Engineer: How does a binder grip a patch that puts greasy aromatic rings beside both positive and negative side chains, with polar residues in between? The target is the negative regulator GrlR from Pseudomonas, possibly one domain of it, and the binder is an antibody Fv. Here are the sequences.

Target: MDNGIYEVNFRASTQDFGSGLIVIKDGSVNGGDAHFLYRGTLTGTDAGVTASISVEQWKAGNRSVVGITNYKVEFKGTIANGQLKLSGNVTDHPQLALTVTGRKVAEAA

Starting heavy and light chains: VH: EVQLQQSGPELVKPGASVKISCKASGYIITKYLMNWVKQSPEKSLEWIGEMFPEKDWETYNQNFKAKATLTVDQSSSTAYMQLKSLTSEDSAVYYCARNPSGRVKPNINALDVWGTGTTVTVSS VL: DIQMTQSPASLSASVGATVTITCRTSENIYNKLAWYQQRQGKSPQLLVYAASKLADGVPSRFSGSGSGTQYSLKINSLQSEDVARYYCQHLYLEPYTFGGGTQLEIK

In silico complex, binder last:
């Protein structure tokens, strides 16, 4: 698993866009943006990963890209060579799909 | 009036690269999603990828990840697609096409304006 | 990848007829479907988005319908200028794949 601090960009099937930072370390994901926390786990290899990510509002004043404040997404994709691409849909709201791209910007402490 | 004008036909040798241009007018190119589509001789359409410079967004169909590179030059309002290591299977018509990304009313998620098309022919 | 099965591959009908083209998807795409018309030698043009919404300037004789995994484009009062190839596309999960197309001809 390619540990590091990643800049991420994401697009919802609603055509809303967002961005943030995540830290990937030893199968854990922690990160956020100005209004939302991202927390969860990664499993798998560089060839194929799954991720279970919870998104939770910590500061009011913005809508999420999917229009709800607390949700979970089950992602599939790849994380290799300082690049990530994940896609999945929101648990209990499968019409709400997300694609995430990202690049490693620093090593994790 | 929104228009996407593409570069003219290309006749190239196997193994070469080609760079197709798509000049946008009537809107700000960096504020909308730009998509690229291949139309093969069987008249099958294939989505290649999309780019949205304002959001630092760029994704590719896995089948084209090693073949295509998408770029945008904001100063000339032109999108580009470079295709490398060309083979006869790359002979096709290539389109750029805009997805408005909610920038128009009503909110449209589709390819609402298509370029003029660029025919690439890879000779043997 | 989400597979898009479009039928029929070709059809022929008289001016004034009503025709229907179908698009089946391998999984639910939640109405994130577009229809395009491509006249011979021309670029595709958007007809329908979100499964059922007409793009600006598209004649009302065109309509889209469907949900889940089954979608249709209907052309009432067929006109000679409707001779074209028609494609569906989903815009749900990447890659945003197209149907194989339907060639419409006038008898």
């Amino acid at each position: 698993m390619d540990n590091g601090i990643y800049e991420v960009n994401f697009r919802a099937s609603t055509q809303d866009f967002g961005s943030g930072l995540i830290v990937i370390k030893d199968g854990s994901v922690n990160g956020g943006d100005a209004h939302f926390l991202y927390r969860g786990t990664l499993t798998g290899t560089d060839a194929g990963v799954t991720a279970s990510i919870s998104v939770e509002q910590w500061k009011a004043g913005n809508r999420s890209v999917v229009g709800i404040t607390n949700y979970k997404v089950e992602f599939k994709g790849t994380i290799a060579n300082g690049q990530l691409k994940l896609s999945g849909n929101v648990t209990d709201h499968p019409q709400l799909a997300l694609t995430v791209t990202g690049r490693k910007v620093a090593e994790a402490a | 009036e929104v228009q996407l004008q593409q570069s003219g036909p290309e006749l190239v040798k196997p193994g070469a690269s080609v760079k197709i241009s798509c000049k946008a007018s009537g809107y700000i190119i960096t504020k909308y999603l730009m998509n690229w589509v291949k139309q093969s001789p069987e008249k099958s359409l294939e989505w290649i990828g999309e780019m949205f410079p304002e959001k630092d967004w760029e994704t590719y169909n896995q089948n084209f990840k090693a073949k295509a590179t998408l770029t945008v030059d904001q100063s000339s309002s032109t999108a580009y697609m470079q295709l490398k290591s060309l083979t006869s299977e790359d002979s096709a018509v290539y389109y750029c096409a805009r997805n408005p990304s909610g920038r128009v009313k009503p909110n449209i998620n589709a390819l609402d304006v298509w370029g003029t098309g660029t025919t690439v022919t890879v000779s043997s | 990848d989400i597979q898009m099965t479009q039928s029929p591959a070709s059809l022929s009908a008289s001016v004034g007829a009503t025709v229907t083209i179908t698009c089946r998807t391998s999984e639910n795409i939640y109405n994130k479907l577009a229809w395009y018309q491509q006249r011979q030698g021309k670029s595709p043009q958007l007809l329908v988005y979100a499964a059922s919404k007409l793009a600006d300037g598209v004649p009302s004789r065109f309509s889209g319908s469907g949900s889940g995994t089954q979608y249709s484009l209907k052309i009432n009062s067929l006109q000679s200028e409707d001779v074209a190839r028609y494609y569906c596309q989903h815009l749900y999960l990447e890659p945003y794949t197209f149907g194989g197309g339907t060639q419409l001809e006038i008898k």

Analyst: It has to do several jobs at once. On the target, F10 and F17 want nonpolar or aromatic cover, R11 and K85 want negative partners, and E7 and D16 repel negative ones. Q15 can hydrogen-bond with side chains or backbone. In the starting model, heavy W57 spans N9, F10, R11, F17, T99 and T101, while heavy E50 and light E94 form salt bridges with target R11 and K85. Everything here, poses and binding effects alike, is estimated from modeled structures and has not been tested in the lab. Numbering simply runs along each chain as shown, not by an antibody scheme.

Engineer: The starting design is the first parent. Thinking about heavy L33F with heavy E50Q. L33, in CDR-H1, packs against target F17, and E50, in CDR-H2, holds the salt bridge to R11. Worth it?

Analyst: Probably not; binding is predicted to fall by a large margin, so the parent stays. The model finds no placement it can trust, which leaves no new contacts to read. Q50 is neutral and can't keep the salt bridge, which may contribute, but the pair doesn't show which change does the damage.

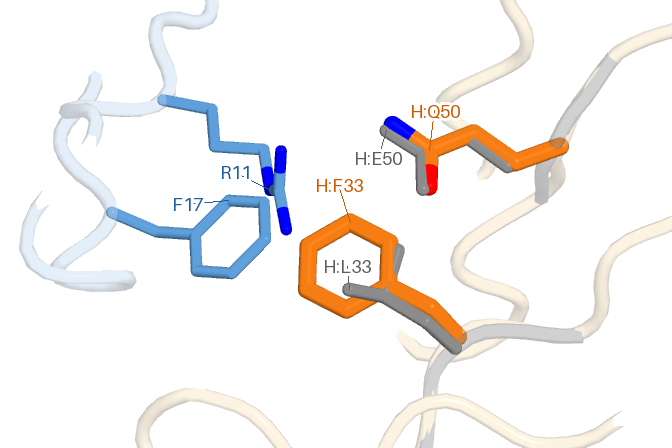
Heavy L33F and E50Q, old side chains gray and new ones orange, laid onto the parent's pose beside target R11 and F17 in blue. Each close-up shows one of several predicted models, with close polar atoms joined by dashes; the discussion ignores those that don't recur across predictions.

Engineer: Now heavy L33R alone, at the same spot against target F17. Tag the variant: better, worse or tie?

Analyst: Worse, and the predicted drop is large. The parent is unchanged. Again the interface isn't modeled with confidence. A likely reason is that arginine puts a positive charge where leucine offers the phenylalanine a nonpolar surface.

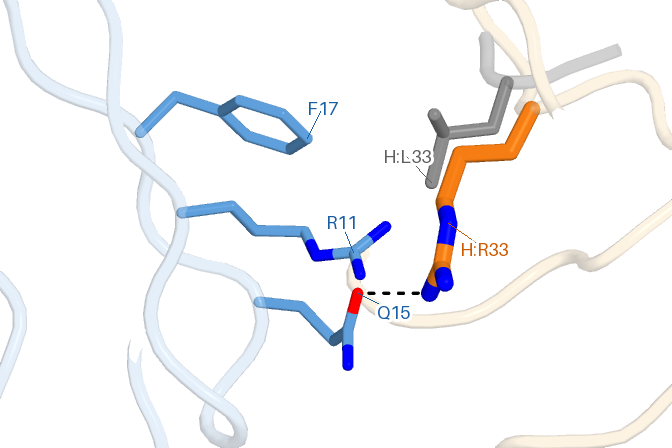
Heavy L33R, with target R11, Q15 and F17.

Engineer: Next is heavy W57F, in CDR-H2. The tryptophan lies across target N9, F10, R11, F17, T99 and T101. Is binding lost with this change?

Analyst: Yes, binding is predicted to decline sharply, and W57 stays in the parent. The pose is too uncertain to say what F57 touches. Phenylalanine is still aromatic but smaller, so it probably can't cover the same broad patch.

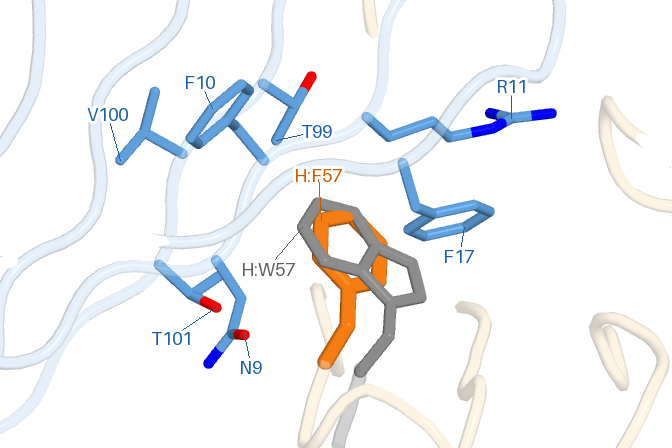
Heavy W57F, with target N9, F10, R11, F17, T99, V100 and T101.

Engineer: Does pairing heavy S101H with light E94Q strengthen the binding of the binder to the target? S101, in CDR-H3, only grazes target Q15, while E94, in CDR-L3, forms the salt bridge with K85.

Analyst: No, binding is predicted to get much weaker, and neither change is kept. No dependable contacts emerge for H101 or Q94. Losing the negative charge opposite K85 is a plausible cause, though the bulkier histidine could matter too; the pair can't separate them.

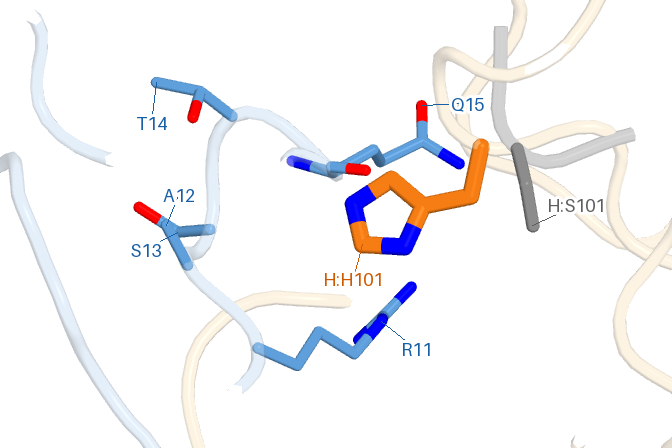
Heavy S101H laid onto the parent's pose, with target R11, A12, S13, T14 and Q15.

Engineer: Tell me whether the heavy N99L variant gains or loses affinity for the target. N99 is in CDR-H3, hydrogen-bonded to target Q15.

Analyst: It gains affinity, by a large predicted margin, and becomes the new parent. L99 itself makes only slight contact with R11 and Q15. Around it, though, the backbones of heavy P100, G102 and K105 now hydrogen-bond to Q15, while heavy N109 gives up its packing there. The gain may therefore come from how the loop settles around Q15 more than from the leucine's own touch.

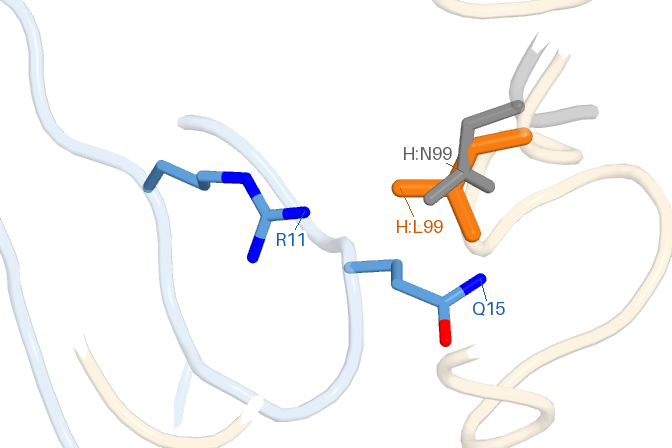
Heavy N99L, with target R11 and Q15.

Engineer: From that parent, is heavy P100T plus light Y30N tolerated without loss of affinity? P100 gives Q15 a hydrogen bond from its backbone, and Y30, in CDR-L1, packs on target P94 and Q95.

Analyst: No, a large loss of affinity is predicted, so the N99L design remains the parent. The model no longer commits to a pose. Asparagine lacks the tyrosine's aromatic ring, which may cost cover over P94 and Q95, but the proline change is a suspect as well.

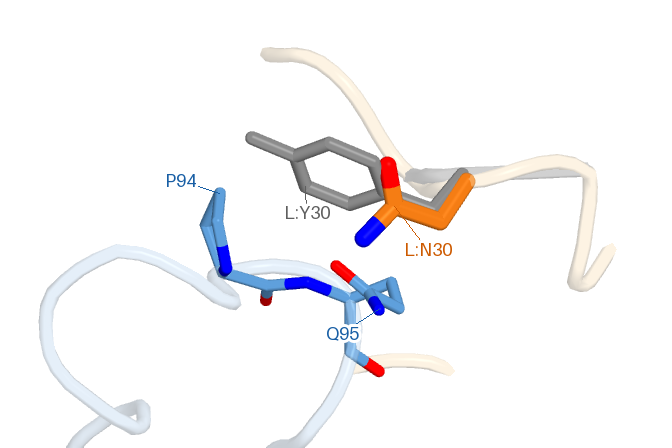
Light Y30N laid onto the parent's pose, with target P94 and Q95.

Engineer: Thinking about heavy T59R with heavy R103D. T59, in CDR-H2, packs on target K85; R103, in CDR-H3, sits at the edge of contact with D16. Worth it?

Analyst: Probably not; binding is predicted to fall steeply, and both changes are dropped. There is no reliable view of the new contacts. Each change sets like charges near each other, arginine by K85 and aspartate by D16, so repulsion is a reasonable guess. How the blame divides is unknown.

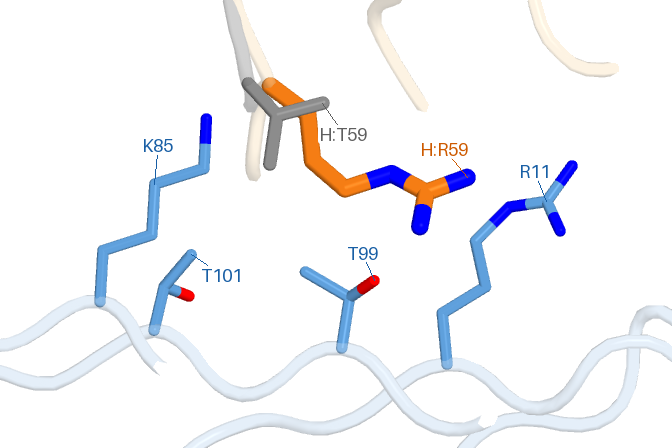
Heavy T59R laid onto the parent's pose, with target R11, K85, T99 and T101.

Engineer: Light Y92F removes a single hydroxyl in CDR-L3. Y92 hydrogen-bonds to target N89 and to the backbone of P94, and packs on P94, Q95 and A97. Better, worse or tie?

Analyst: Worse, by a large predicted margin, so Y92 stays. F92 still packs on S13, Q95 and A97, but both hydrogen bonds are gone. Elsewhere heavy R103 picks up a salt bridge with D16 and a hydrogen bond to N62, while heavy N107 loses a backbone bond with T14 and light K32 loses its packing on S13. The missing hydroxyl is the likeliest cause, and the new R103 contacts don't appear to make up for it.

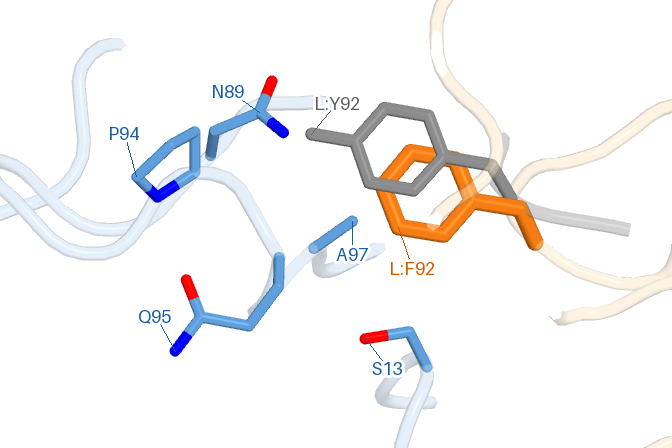
Light Y92F, with target S13, N89, P94, Q95 and A97.

Engineer: Is binding lost with heavy R103K plus heavy V104T? R103 barely reaches target D16, and V104 has no steady contact with the target.

Analyst: No, it's predicted to be gained. The improvement is plain though not as big as the one from N99L, and this variant becomes the parent. K103 meets D16 as lightly as arginine did, and T104 still touches nothing steadily. Nearby, heavy N107 trades backbone bonds to T14 and Q15 for a hydrogen bond from its side chain to Q15, N109 packs on Q15 again, and K105 loses its backbone bond. The benefit may come through the loop, but the contacts don't say which change earns it.

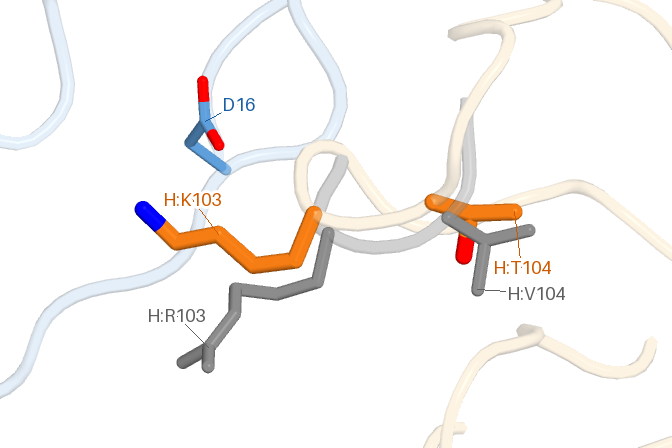
Heavy R103K and V104T, with target D16.

Engineer: With the loop altered, heavy W57F comes up again. W57 still covers target N9, F10, R11, F17, T99 and T101. Does the change strengthen the binding of the binder to the target now?

Analyst: No, binding is again predicted to get much weaker, and the parent holds. This time the contacts can be read: F57 keeps N9, F17 and T101 but loses F10, R11 and T99. That fits the idea that the smaller ring covers too little.

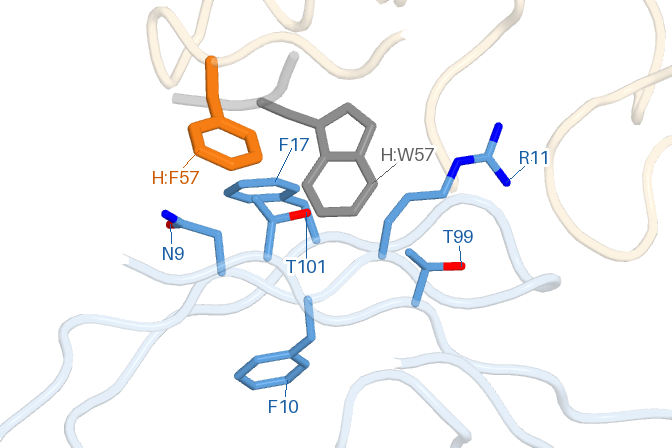
Heavy W57F in the newer parent, with target N9, F10, R11, F17, T99 and T101.

Engineer: And heavy W57E, at that same broad contact? Tell me whether the variant gains or loses affinity for the target.

Analyst: It loses affinity, with a large drop predicted, so tryptophan stays. No trustworthy pose comes out. Glutamate could in principle attract R11, but it gives up the aromatic surface that covers the rest of the patch, and that probably outweighs any attraction.

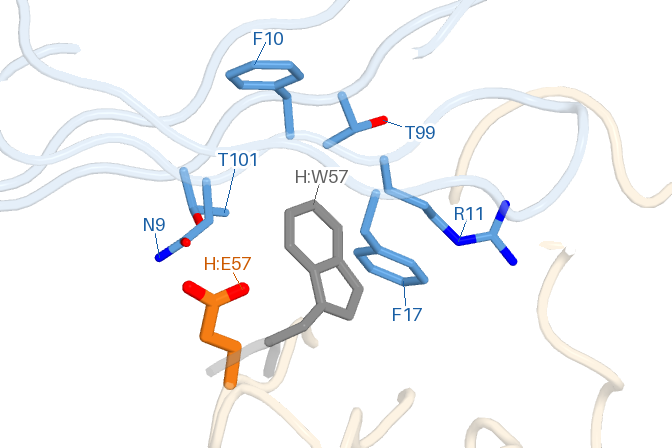
Heavy W57E laid onto the parent's pose, with target N9, F10, R11, F17, T99 and T101.

Engineer: Is heavy P100Y tolerated without loss of affinity? P100's link to the target is the hydrogen bond from its backbone to Q15.

Analyst: No, affinity is predicted to be lost, and by a lot. The parent keeps P100. The model leaves Y100's position unresolved. Proline is unusually rigid, so replacing it may disturb the loop that presents its backbone to Q15. This time no second change clouds the result.

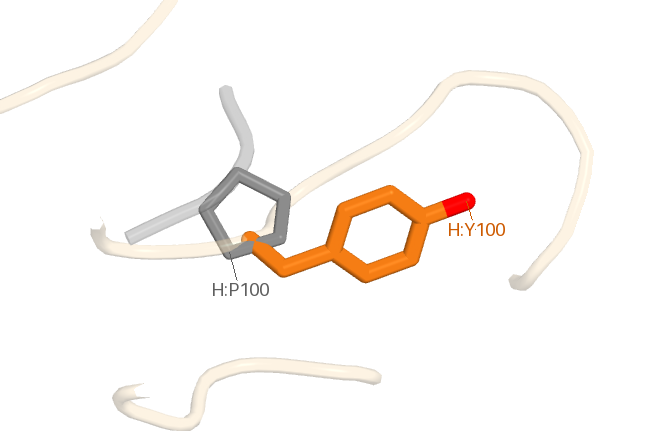
Heavy P100Y laid onto the parent's pose, with no target residue close enough to be drawn.

Engineer: Thinking about heavy F52W, a bigger aromatic in CDR-H2. F52 packs on target F17. Worth it?

Analyst: Probably not; a large fall in binding is predicted, and F52 remains. W52 does still pack on F17, and light Y96 gains packing on R11. But heavy W57 loses F10, heavy T59 loses K85, and heavy D56 no longer sits close to E7. The larger side chain may be crowding its neighbors out of place.

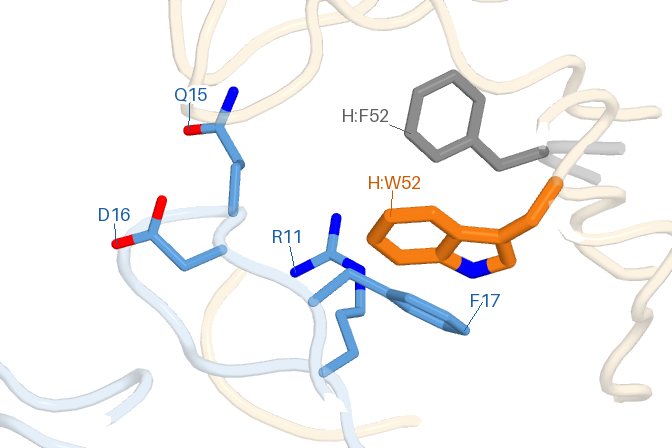
Heavy F52W, with target R11, Q15, D16 and F17.

Engineer: Light Y30M, then, with Y30 packing on target P94 and Q95. Better, worse or tie?

Analyst: Worse, again with a large predicted loss, so the parent keeps Y30. M30 can't be placed with confidence. Methionine is nonpolar but has no aromatic ring, which suggests that greasiness alone doesn't replace tyrosine here.

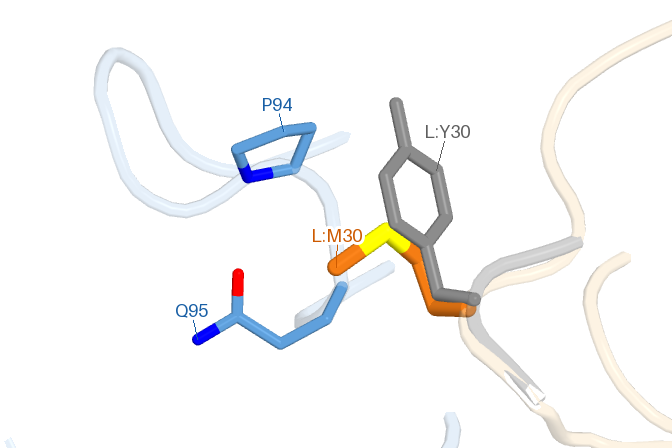
Light Y30M laid onto the parent's pose, with target P94 and Q95.

Engineer: Is binding lost with heavy P100R plus heavy G102H? Both residues hydrogen-bond to target Q15 through their backbones.

Analyst: Yes, binding is predicted to decline severely, and neither change is carried forward. The modeled interface is too unsure to yield contacts. Two larger side chains in a loop that works through its backbone may upset its shape, though their separate effects can't be told apart.

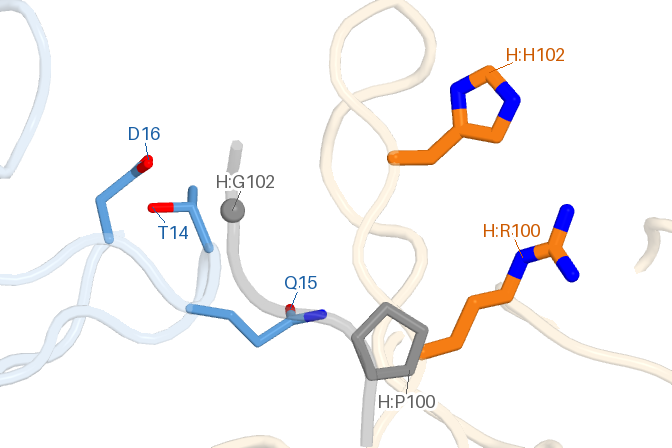
Heavy P100R and G102H laid onto the parent's pose, with target T14, Q15 and D16.

Engineer: Does heavy K103S strengthen the binding of the binder to the target? K103 only skims target D16.

Analyst: No, predicted binding stays about the same, so the parent is kept. S103 skims D16 just as lightly, though heavy L99 loses its packing on Q15. The lysine's charge probably contributes little at so slight a contact.

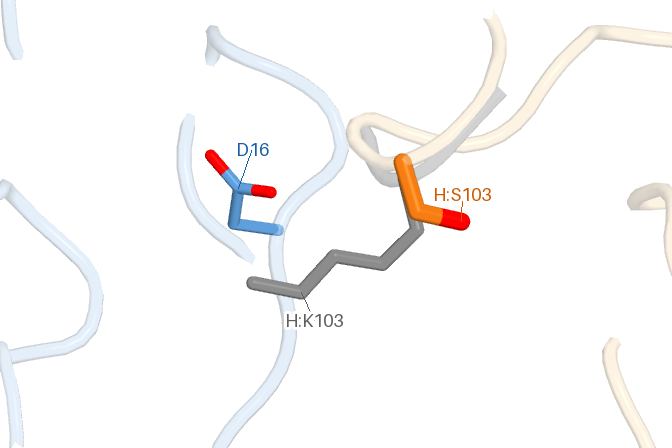
Heavy K103S, with target D16.

Engineer: So which design stands at the end?

Analyst: The one carrying heavy N99L, R103K and V104T, with the light chain unchanged. Its binding is predicted to be far stronger than the starting design's, and its modeled interface is confident.

Final heavy and light chains: VH: EVQLQQSGPELVKPGASVKISCKASGYIITKYLMNWVKQSPEKSLEWIGEMFPEKDWETYNQNFKAKATLTVDQSSSTAYMQLKSLTSEDSAVYYCARLPSGKTKPNINALDVWGTGTTVTVSS VL: DIQMTQSPASLSASVGATVTITCRTSENIYNKLAWYQQRQGKSPQLLVYAASKLADGVPSRFSGSGSGTQYSLKINSLQSEDVARYYCQHLYLEPYTFGGGTQLEIK

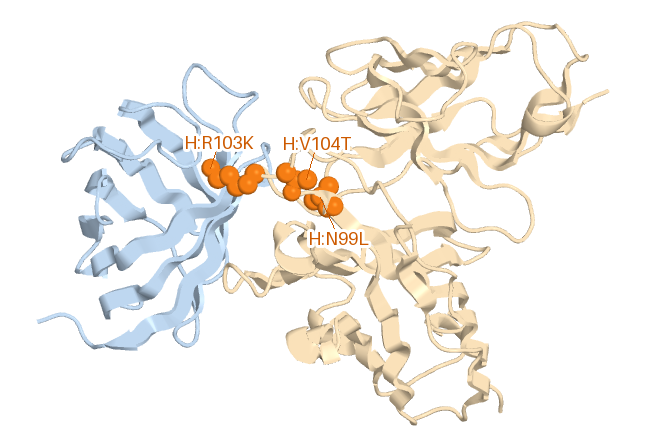
The whole final complex, target pale blue and binder pale orange, with the side chains that differ from the start as orange spheres.

Engineer: What does this target want from a binder?

Analyst: The predictions favor a broad aromatic center. Heavy W57 should stay tryptophan, since both phenylalanine and glutamate fare badly. Heavy F52 suits F17 better than a larger tryptophan does, and heavy position 33 should avoid arginine's charge; leucine is the safe choice, as phenylalanine was tried only alongside E50Q.

On the light chain, Y30 needs its aromatic ring over P94 and Q95, and Y92 needs its hydroxyl as well as its ring.

Around Q15, the CDR-H3 loop seems to work largely through its backbone. Leucine at 99 is favored over asparagine, and P100 is best left alone. G102 is worth keeping too, though its only test came with a change at P100. Position 103 takes lysine or serine about equally, while the gain from R103K and V104T can only be credited to the pair.

For charge, negative residues facing R11 and K85, heavy E50 and light E94, make chemical sense, but each was neutralized only in a pair, so their individual weight is unproven. The same doubt covers arginine near K85 and aspartate near D16, which are still sensible to avoid. Above all, avoid shrinking the central aromatic, crowding its neighbors, or disturbing the loop at Q15.